Side-chain replacements in a minibinder against the ribonuclease P protein

The target was the protein component of ribonuclease P from Cyanobacteriota: MGLPKAYRLKHRQDFQSVYRRGRSERGCFILLRVLPAPEDRSLPSRVGIVVSKKVSKHAVTRNRIKRRLRSVWKHLSPRIATGWRVVVSARSGAVECEYEDLLRELEELLKRVEVLYGHSRNHFL

The starting design was a helical minibinder of 64 residues: QLSLEEKFNLMILELLSAPGSESEEEIRIKSKEFLEKNKIEYSEEVEEYFDIALAMKEEIKENQ

Here is the predicted structure of the unmutated complex.
Amino acid sequence: MGLPKAYRLKHRQDFQSVYRRGRSERGCFILLRVLPAPEDRSLPSRVGIVVSKKVSKHAVTRNRIKRRLRSVWKHLSPRIATGWRVVVSARSGAVECEYEDLLRELEELLKRVEVLYGHSRNHFL
Amino acid sequence: QLSLEEKFNLMILELLSAPGSESEEEIRIKSKEFLEKNKIEYSEEVEEYFDIALAMKEEIKENQ
């Protein structure tokens, strides 16, 4: 239950490449890593959402944070550029965050790495 | 000279390369050996990155 498979990072090699060659940005609640995937330039960007036991030892809490981050990603997805591999990691501060806090920070981080566009990304279609 | 971020990335890569059968404790021991080898001081920030690497291994497993 969550993001469709086409939007998910799932293979070890994908995570390895993001950490080997990707760029990172850090917020209070989210650590973001991104890598362009030029071979998939026209395909939706893929995300891996990760919540460690340091964030919460309770699986219910970790799954709740994952679901919120998936919802945030889905909300932003029309504005997210195609052809990226992304890893979103929750930080300990995320336990007490509301949906809106996570949305605001993820939006800001994605803008910093130039992966996010405004609502009217393309006016001349 | 590697930045702290680059040292963390290498630690994450090494942990992701480990076989999936290793226990969390074994991975923690290997992580500490990596930190010592690379002259990285253990801290709460370093622990955060280590725990992220463990969570990535679980995410990969769940998405298979």

The site on the target combined a nonpolar patch, formed by Phe15, Tyr19 and Val50, with many basic side chains, including Arg12, Arg26, Arg33 and Lys54. The binder met it mainly through its first and third helices. All structures and binding effects described here came from prediction, not measurement. Each round was compared with the parent sequence, the best design up to that point.

1. Binder glutamate 45 to aspartate shortened a third-helix side chain that formed a salt bridge with target Arg26. The replacement was computed to be neutral and was not kept. Asp45 had no lasting contact with the target, which suggested that this ion pair contributed little.

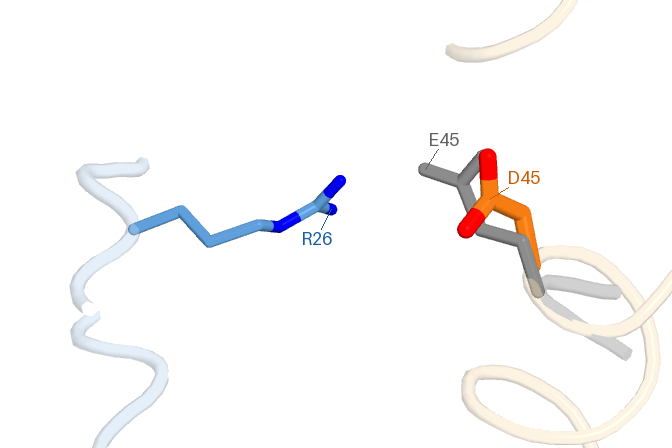
Glutamate 45 to aspartate near target Arg26, with the old side chain gray, the new one orange and target residues blue. Each close-up shows one of several predicted models, with close polar atoms joined by dashes; some don't hold up in repeat predictions, and the text doesn't count them.

2. Isoleucine 52 to alanine trimmed a third-helix residue that rested against target Ser89. Predicted stability was about the same, and the parent sequence stayed. Ala52 only grazed target Val50 and Ser52. Binder Glu5 and Asn9 lost their links to target Arg33, but new contacts made by binder Tyr49 and Glu59 may have compensated.

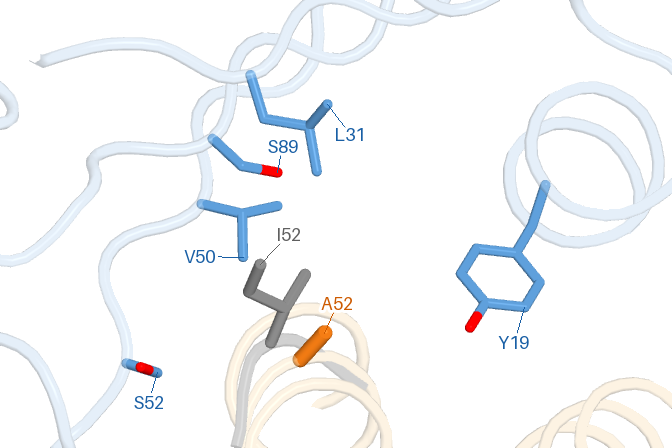
Isoleucine 52 to alanine, with target Val50, Ser52 and Ser89.

3. Glutamate 59 to tyrosine replaced a third-helix acid that paired with target Lys66. This was predicted to stabilize the complex and was carried forward. Tyr59 lay against target Leu9, Phe15 and Gly48 and hydrogen-bonded to the backbone of Leu9. A ring that covered nonpolar surface while satisfying a backbone group was probably worth more than the salt bridge.

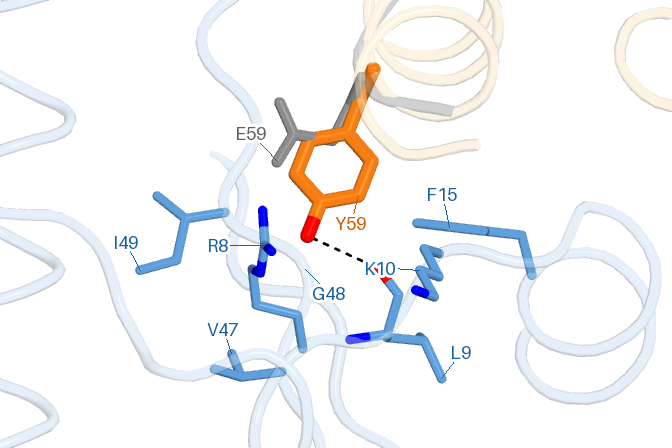
Glutamate 59 to tyrosine, with target Leu9, Phe15 and Gly48.

4. In the first helix, serine 17 to phenylalanine removed a hydroxyl from a residue hydrogen-bonded to target Gln16. Computed stability hardly moved, and serine was retained. The ring contacted target Arg12 and Gln16, but neighboring binder Leu16 lost its hold on target Arg12 and Phe15, so gains and losses may have canceled.

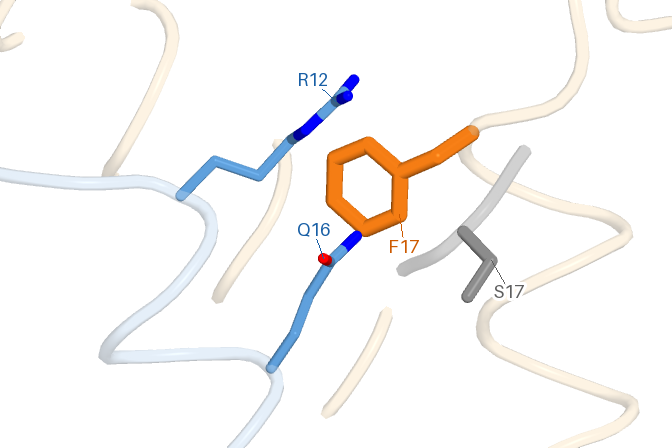
Serine 17 to phenylalanine beside target Arg12 and Gln16.

5. Isoleucine 60 to glutamate placed a charge at a third-helix position that touched target Arg12 and Phe15. It was predicted to destabilize the complex severely and was rejected. No bound arrangement could be modeled reliably. A likely cause was the cost of stripping water from a carboxylate beside the aromatic ring, even with an arginine nearby.

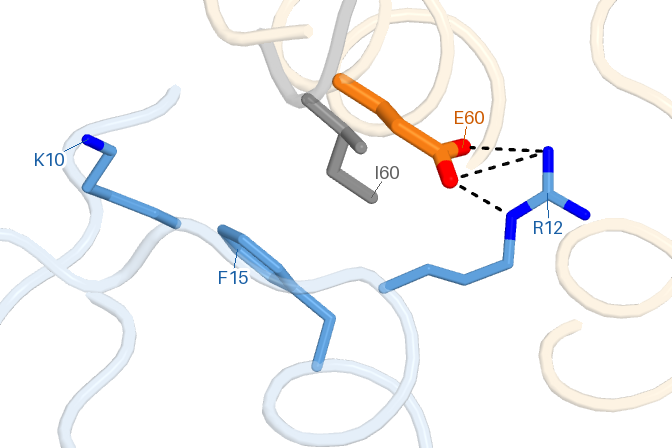
Isoleucine 60 to glutamate, with target Lys10, Arg12 and Phe15.

6. Glutamate 47 to arginine reversed the charge of a third-helix residue that, in this parent sequence, only brushed target Lys54. The computed effect was negligible, and glutamate stayed. Arg47 made equally faint contact, consistent with a peripheral position that tolerated either charge.

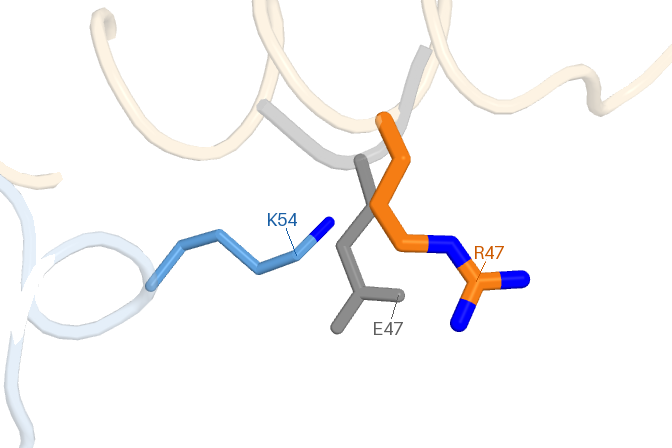
Glutamate 47 to arginine near target Lys54.

7. This round combined isoleucine 12 to tyrosine, methionine 56 to valine and tyrosine 59 to phenylalanine. Binder Ile12, in the first helix, touched target Tyr19; Met56, in the third, covered the nonpolar patch; and Tyr59 bonded to the backbone of target Leu9. The set was computed to be unfavorable and was dropped. Tyr12 and Val56 kept their predecessors' partners, whereas Phe59 touched target Phe15 and Val50 without the backbone bond. The missing hydroxyl was a plausible cause, although the round did not isolate it.

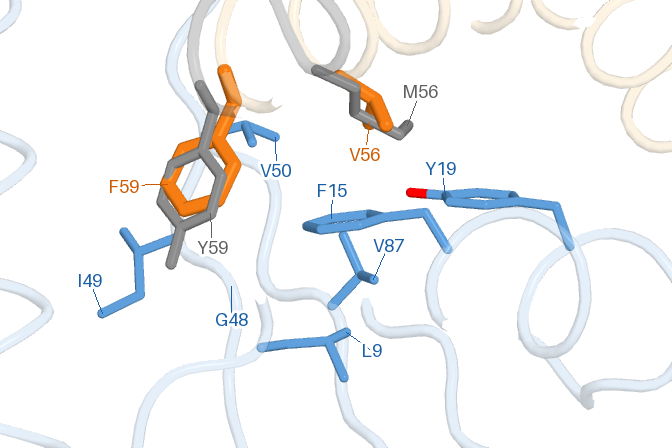
Tyrosine 59 to phenylalanine and methionine 56 to valine, with target Leu9, Phe15, Tyr19 and Val50.

8. Isoleucine 60 to aspartate put a short acid in place of the side chain lying against target Arg12 and Phe15. It was computed to be strongly unfavorable, and isoleucine remained. As with glutamate, no dependable model of the complex emerged. The shared result pointed to charge and lost nonpolar contact more than to side-chain length.

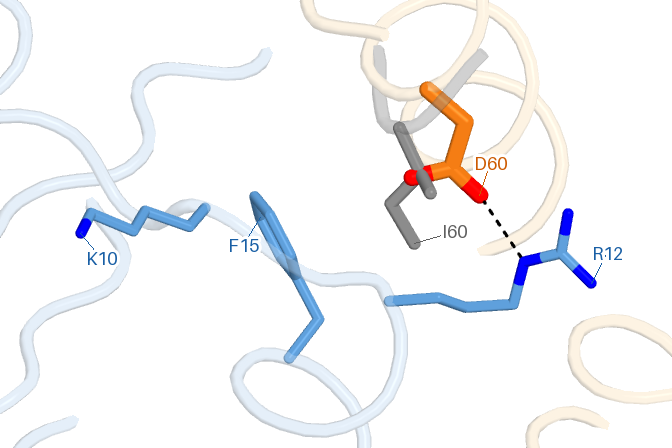
Isoleucine 60 to aspartate, with target Lys10, Arg12 and Phe15.

9. Leucine 13 to valine shortened a first-helix residue that contacted target Gln16 and Arg20. The replacement was predicted to stabilize the complex greatly and entered the parent sequence. Val13 kept those partners, reached target Tyr19 and made a backbone hydrogen bond with Gln16, while binder Asn9 settled against target Tyr19 and Arg33. The smaller side chain probably let the helix sit closer.

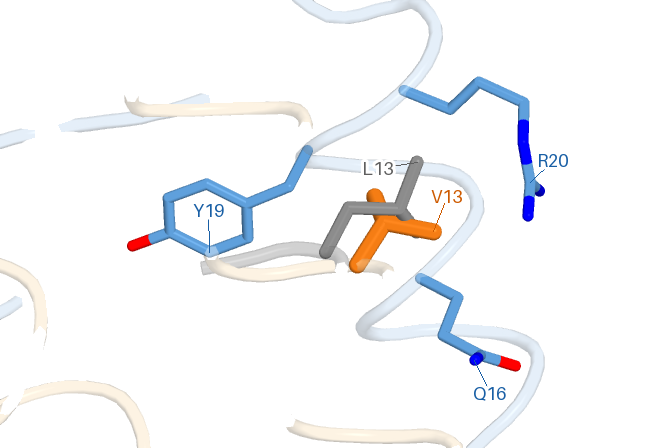
Leucine 13 to valine among target Gln16, Tyr19 and Arg20.

10. Methionine 56 to isoleucine introduced branching over target Phe15, Tyr19 and Val50. It was computed to be favorable and was adopted. Ile56 touched the same residues, and binder Leu10, Tyr49 and Ala55 gained contacts with target Arg20, Leu31 and Val50, respectively. A compact, less flexible side chain may have improved the seating of both helices.

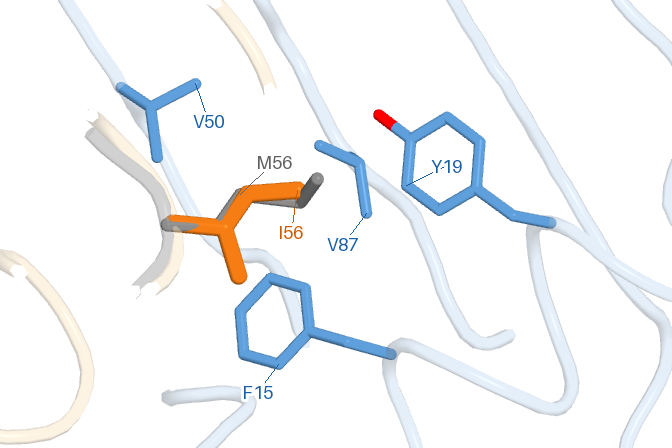
Methionine 56 to isoleucine, with target Phe15, Tyr19 and Val50.

11. Serine 17 to glycine, glycine 20 to aspartate and aspartate 51 to alanine were made together. In the binder, Ser17 hydrogen-bonded to target Gln16, loop residue Gly20 had no regular partner, and third-helix Asp51 lay against target Lys54. The combination was predicted to stabilize the complex, and all three were kept. Asp20 formed a salt bridge with target Arg12, Gly17 scarcely reached Gln16, and Ala51 still touched Lys54. The new ion pair may have helped, but its share could not be separated.

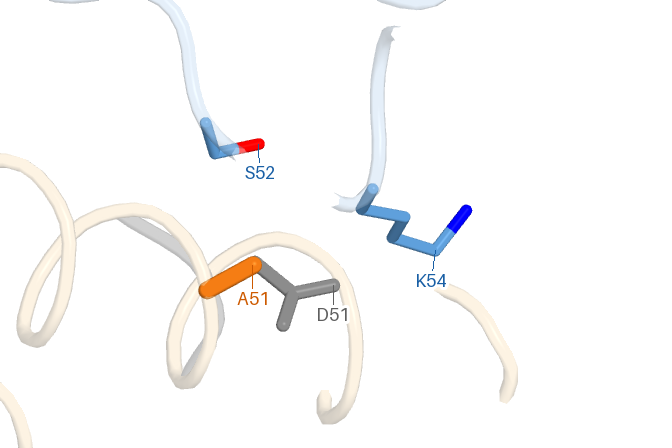
Aspartate 51 to alanine beside target Ser52 and Lys54.

12. Glutamate 44 to arginine reversed a third-helix charge that paired with target Lys54. Predicted stability was essentially unchanged, so the parent sequence stood. Arg44 made only glancing contact with the lysine. The lost salt bridge had probably been worth little, as is common where water competes for both charges.

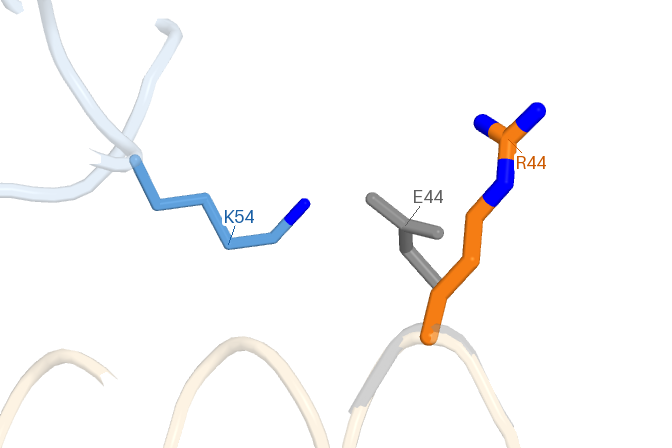
Glutamate 44 to arginine near target Lys54.

13. Isoleucine 56 to valine removed one carbon from the binder residue covering target Phe15, Tyr19 and Val50. The replacement was computed to be neutral, and isoleucine was retained. Valine reached the same patch, so either branched residue appeared to fit. This also made valine a less likely cause of the loss in round 7, though the parent sequence differed.

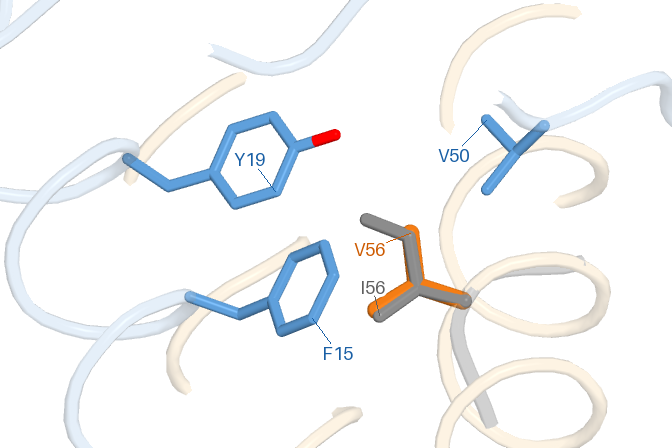
Isoleucine 56 to valine, with target Phe15, Tyr19 and Val50.

14. Glutamate 5 to isoleucine replaced a first-helix acid that by then paired with target Arg26. It was predicted neither to stabilize nor to destabilize the complex and was set aside. Ile5 just grazed Arg26, and binder Tyr49 lost its hydrogen bond to that arginine. Neither polar link seemed essential.

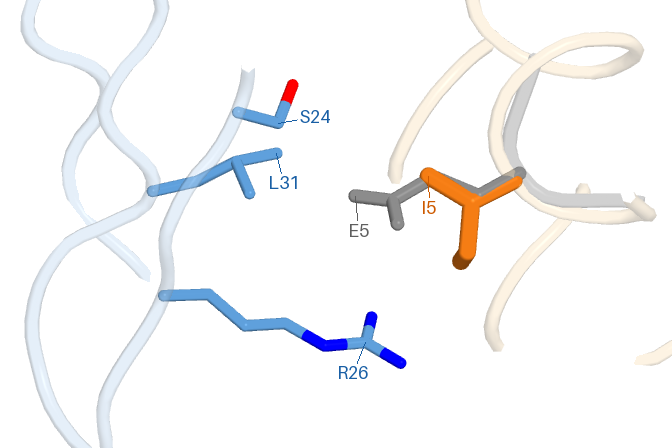
Glutamate 5 to isoleucine, with target Ser24, Arg26 and Leu31.

15. Leucine 16 to tryptophan, glutamate 45 to tyrosine and isoleucine 60 to tyrosine added aromatic rings to both contact helices. Binder Leu16 touched target Phe15 and Gln16 and made a backbone hydrogen bond with Arg12; Glu45 paired with target Arg26; and Ile60 lay against target Arg12 and Phe15. The set was predicted to destabilize the complex greatly and was discarded. All three rings reached the target, but the backbone bond and salt bridge disappeared, and Tyr60 missed Phe15. Crowding near Phe15 was plausible, although no single replacement could be blamed.

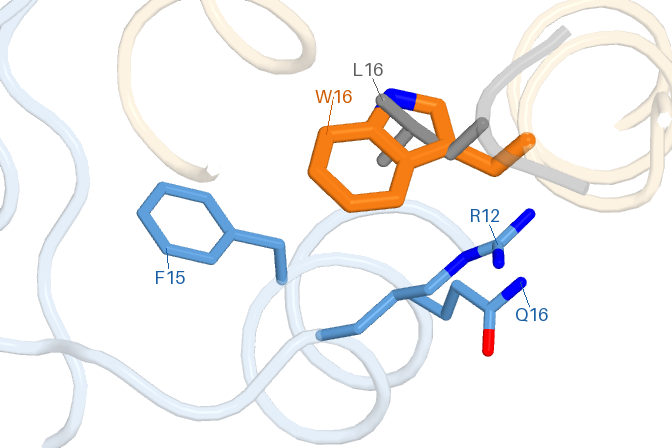
Leucine 16 to tryptophan, with target Arg12, Phe15 and Gln16.

16. Near the end of the third helix, asparagine 63 to glutamate altered a residue hydrogen-bonded to target Arg8. The computed effect was about nil, and asparagine stayed. Glu63 formed a salt bridge with Arg8 and touched target Lys10, but the cost of shedding water may have offset the attraction.

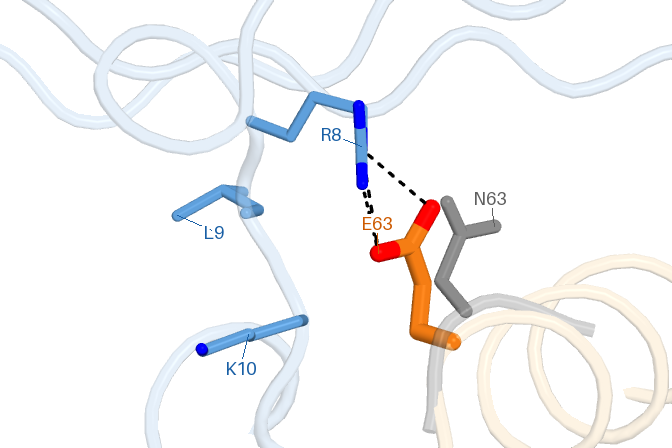
Asparagine 63 to glutamate beside target Arg8, Leu9 and Lys10.

17. Tyrosine 49 to glutamate replaced a third-helix ring that rested on target Leu31 and hydrogen-bonded to target Arg26. It was computed to be highly unfavorable and was not adopted. Glu49 paired with target Arg26 and Arg33 but no longer touched Leu31, and binder Glu5, Asn9 and Leu10 lost contacts. The new ion pairs apparently could not make up for the ring's packing and the disturbance to the first helix.

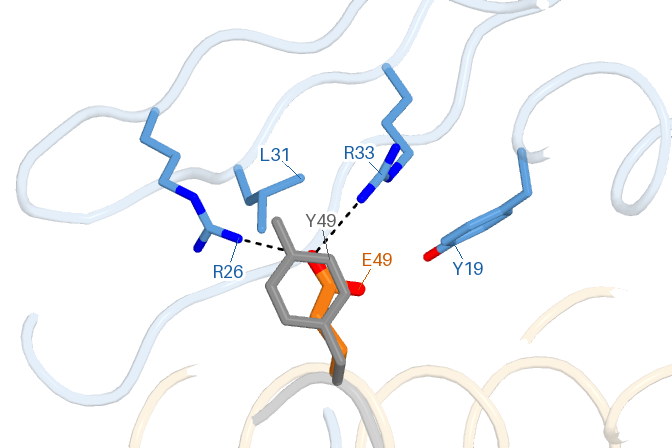
Tyrosine 49 to glutamate, with target Tyr19, Arg26, Leu31 and Arg33.

The best design was the parent sequence established in round 11, which was predicted to form a far more stable complex than the starting design. It carried Val13, Gly17, Asp20, Ala51, Ile56 and Tyr59: QLSLEEKFNLMIVELLGAPDSESEEEIRIKSKEFLEKNKIEYSEEVEEYFAIALAIKEYIKENQ

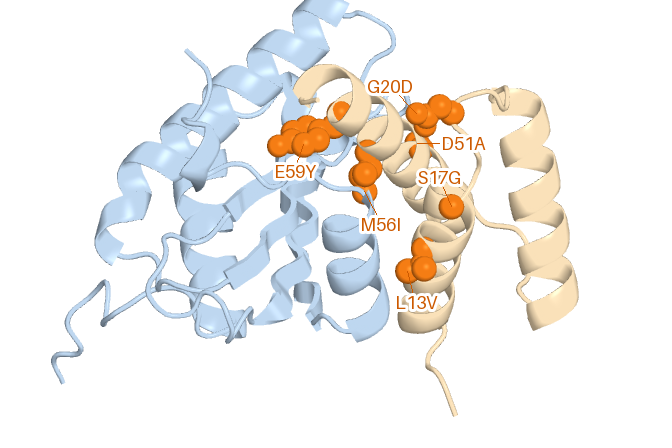
The whole final complex, with the target pale blue, the binder pale orange and side chains that differ from the start as orange spheres.

Although the site was basic, the predictions favored close nonpolar packing around target Phe15, Tyr19 and Val50. On the binder, this meant valine at 13, isoleucine or valine at 56 and isoleucine at 60, with tyrosine at 59 to reach the target backbone and tyrosine at 49 to cover target Leu31. Keeping binder Leu16 and placing Asp20 near target Arg12 had support only from combined replacements.

Salt bridges from binder positions 5, 44, 45 and 63 made little computed difference individually. The predictions argued against acids at 49 or 60 and, less certainly, against removing the hydroxyl at 59 or placing bulky rings at 16 and 60.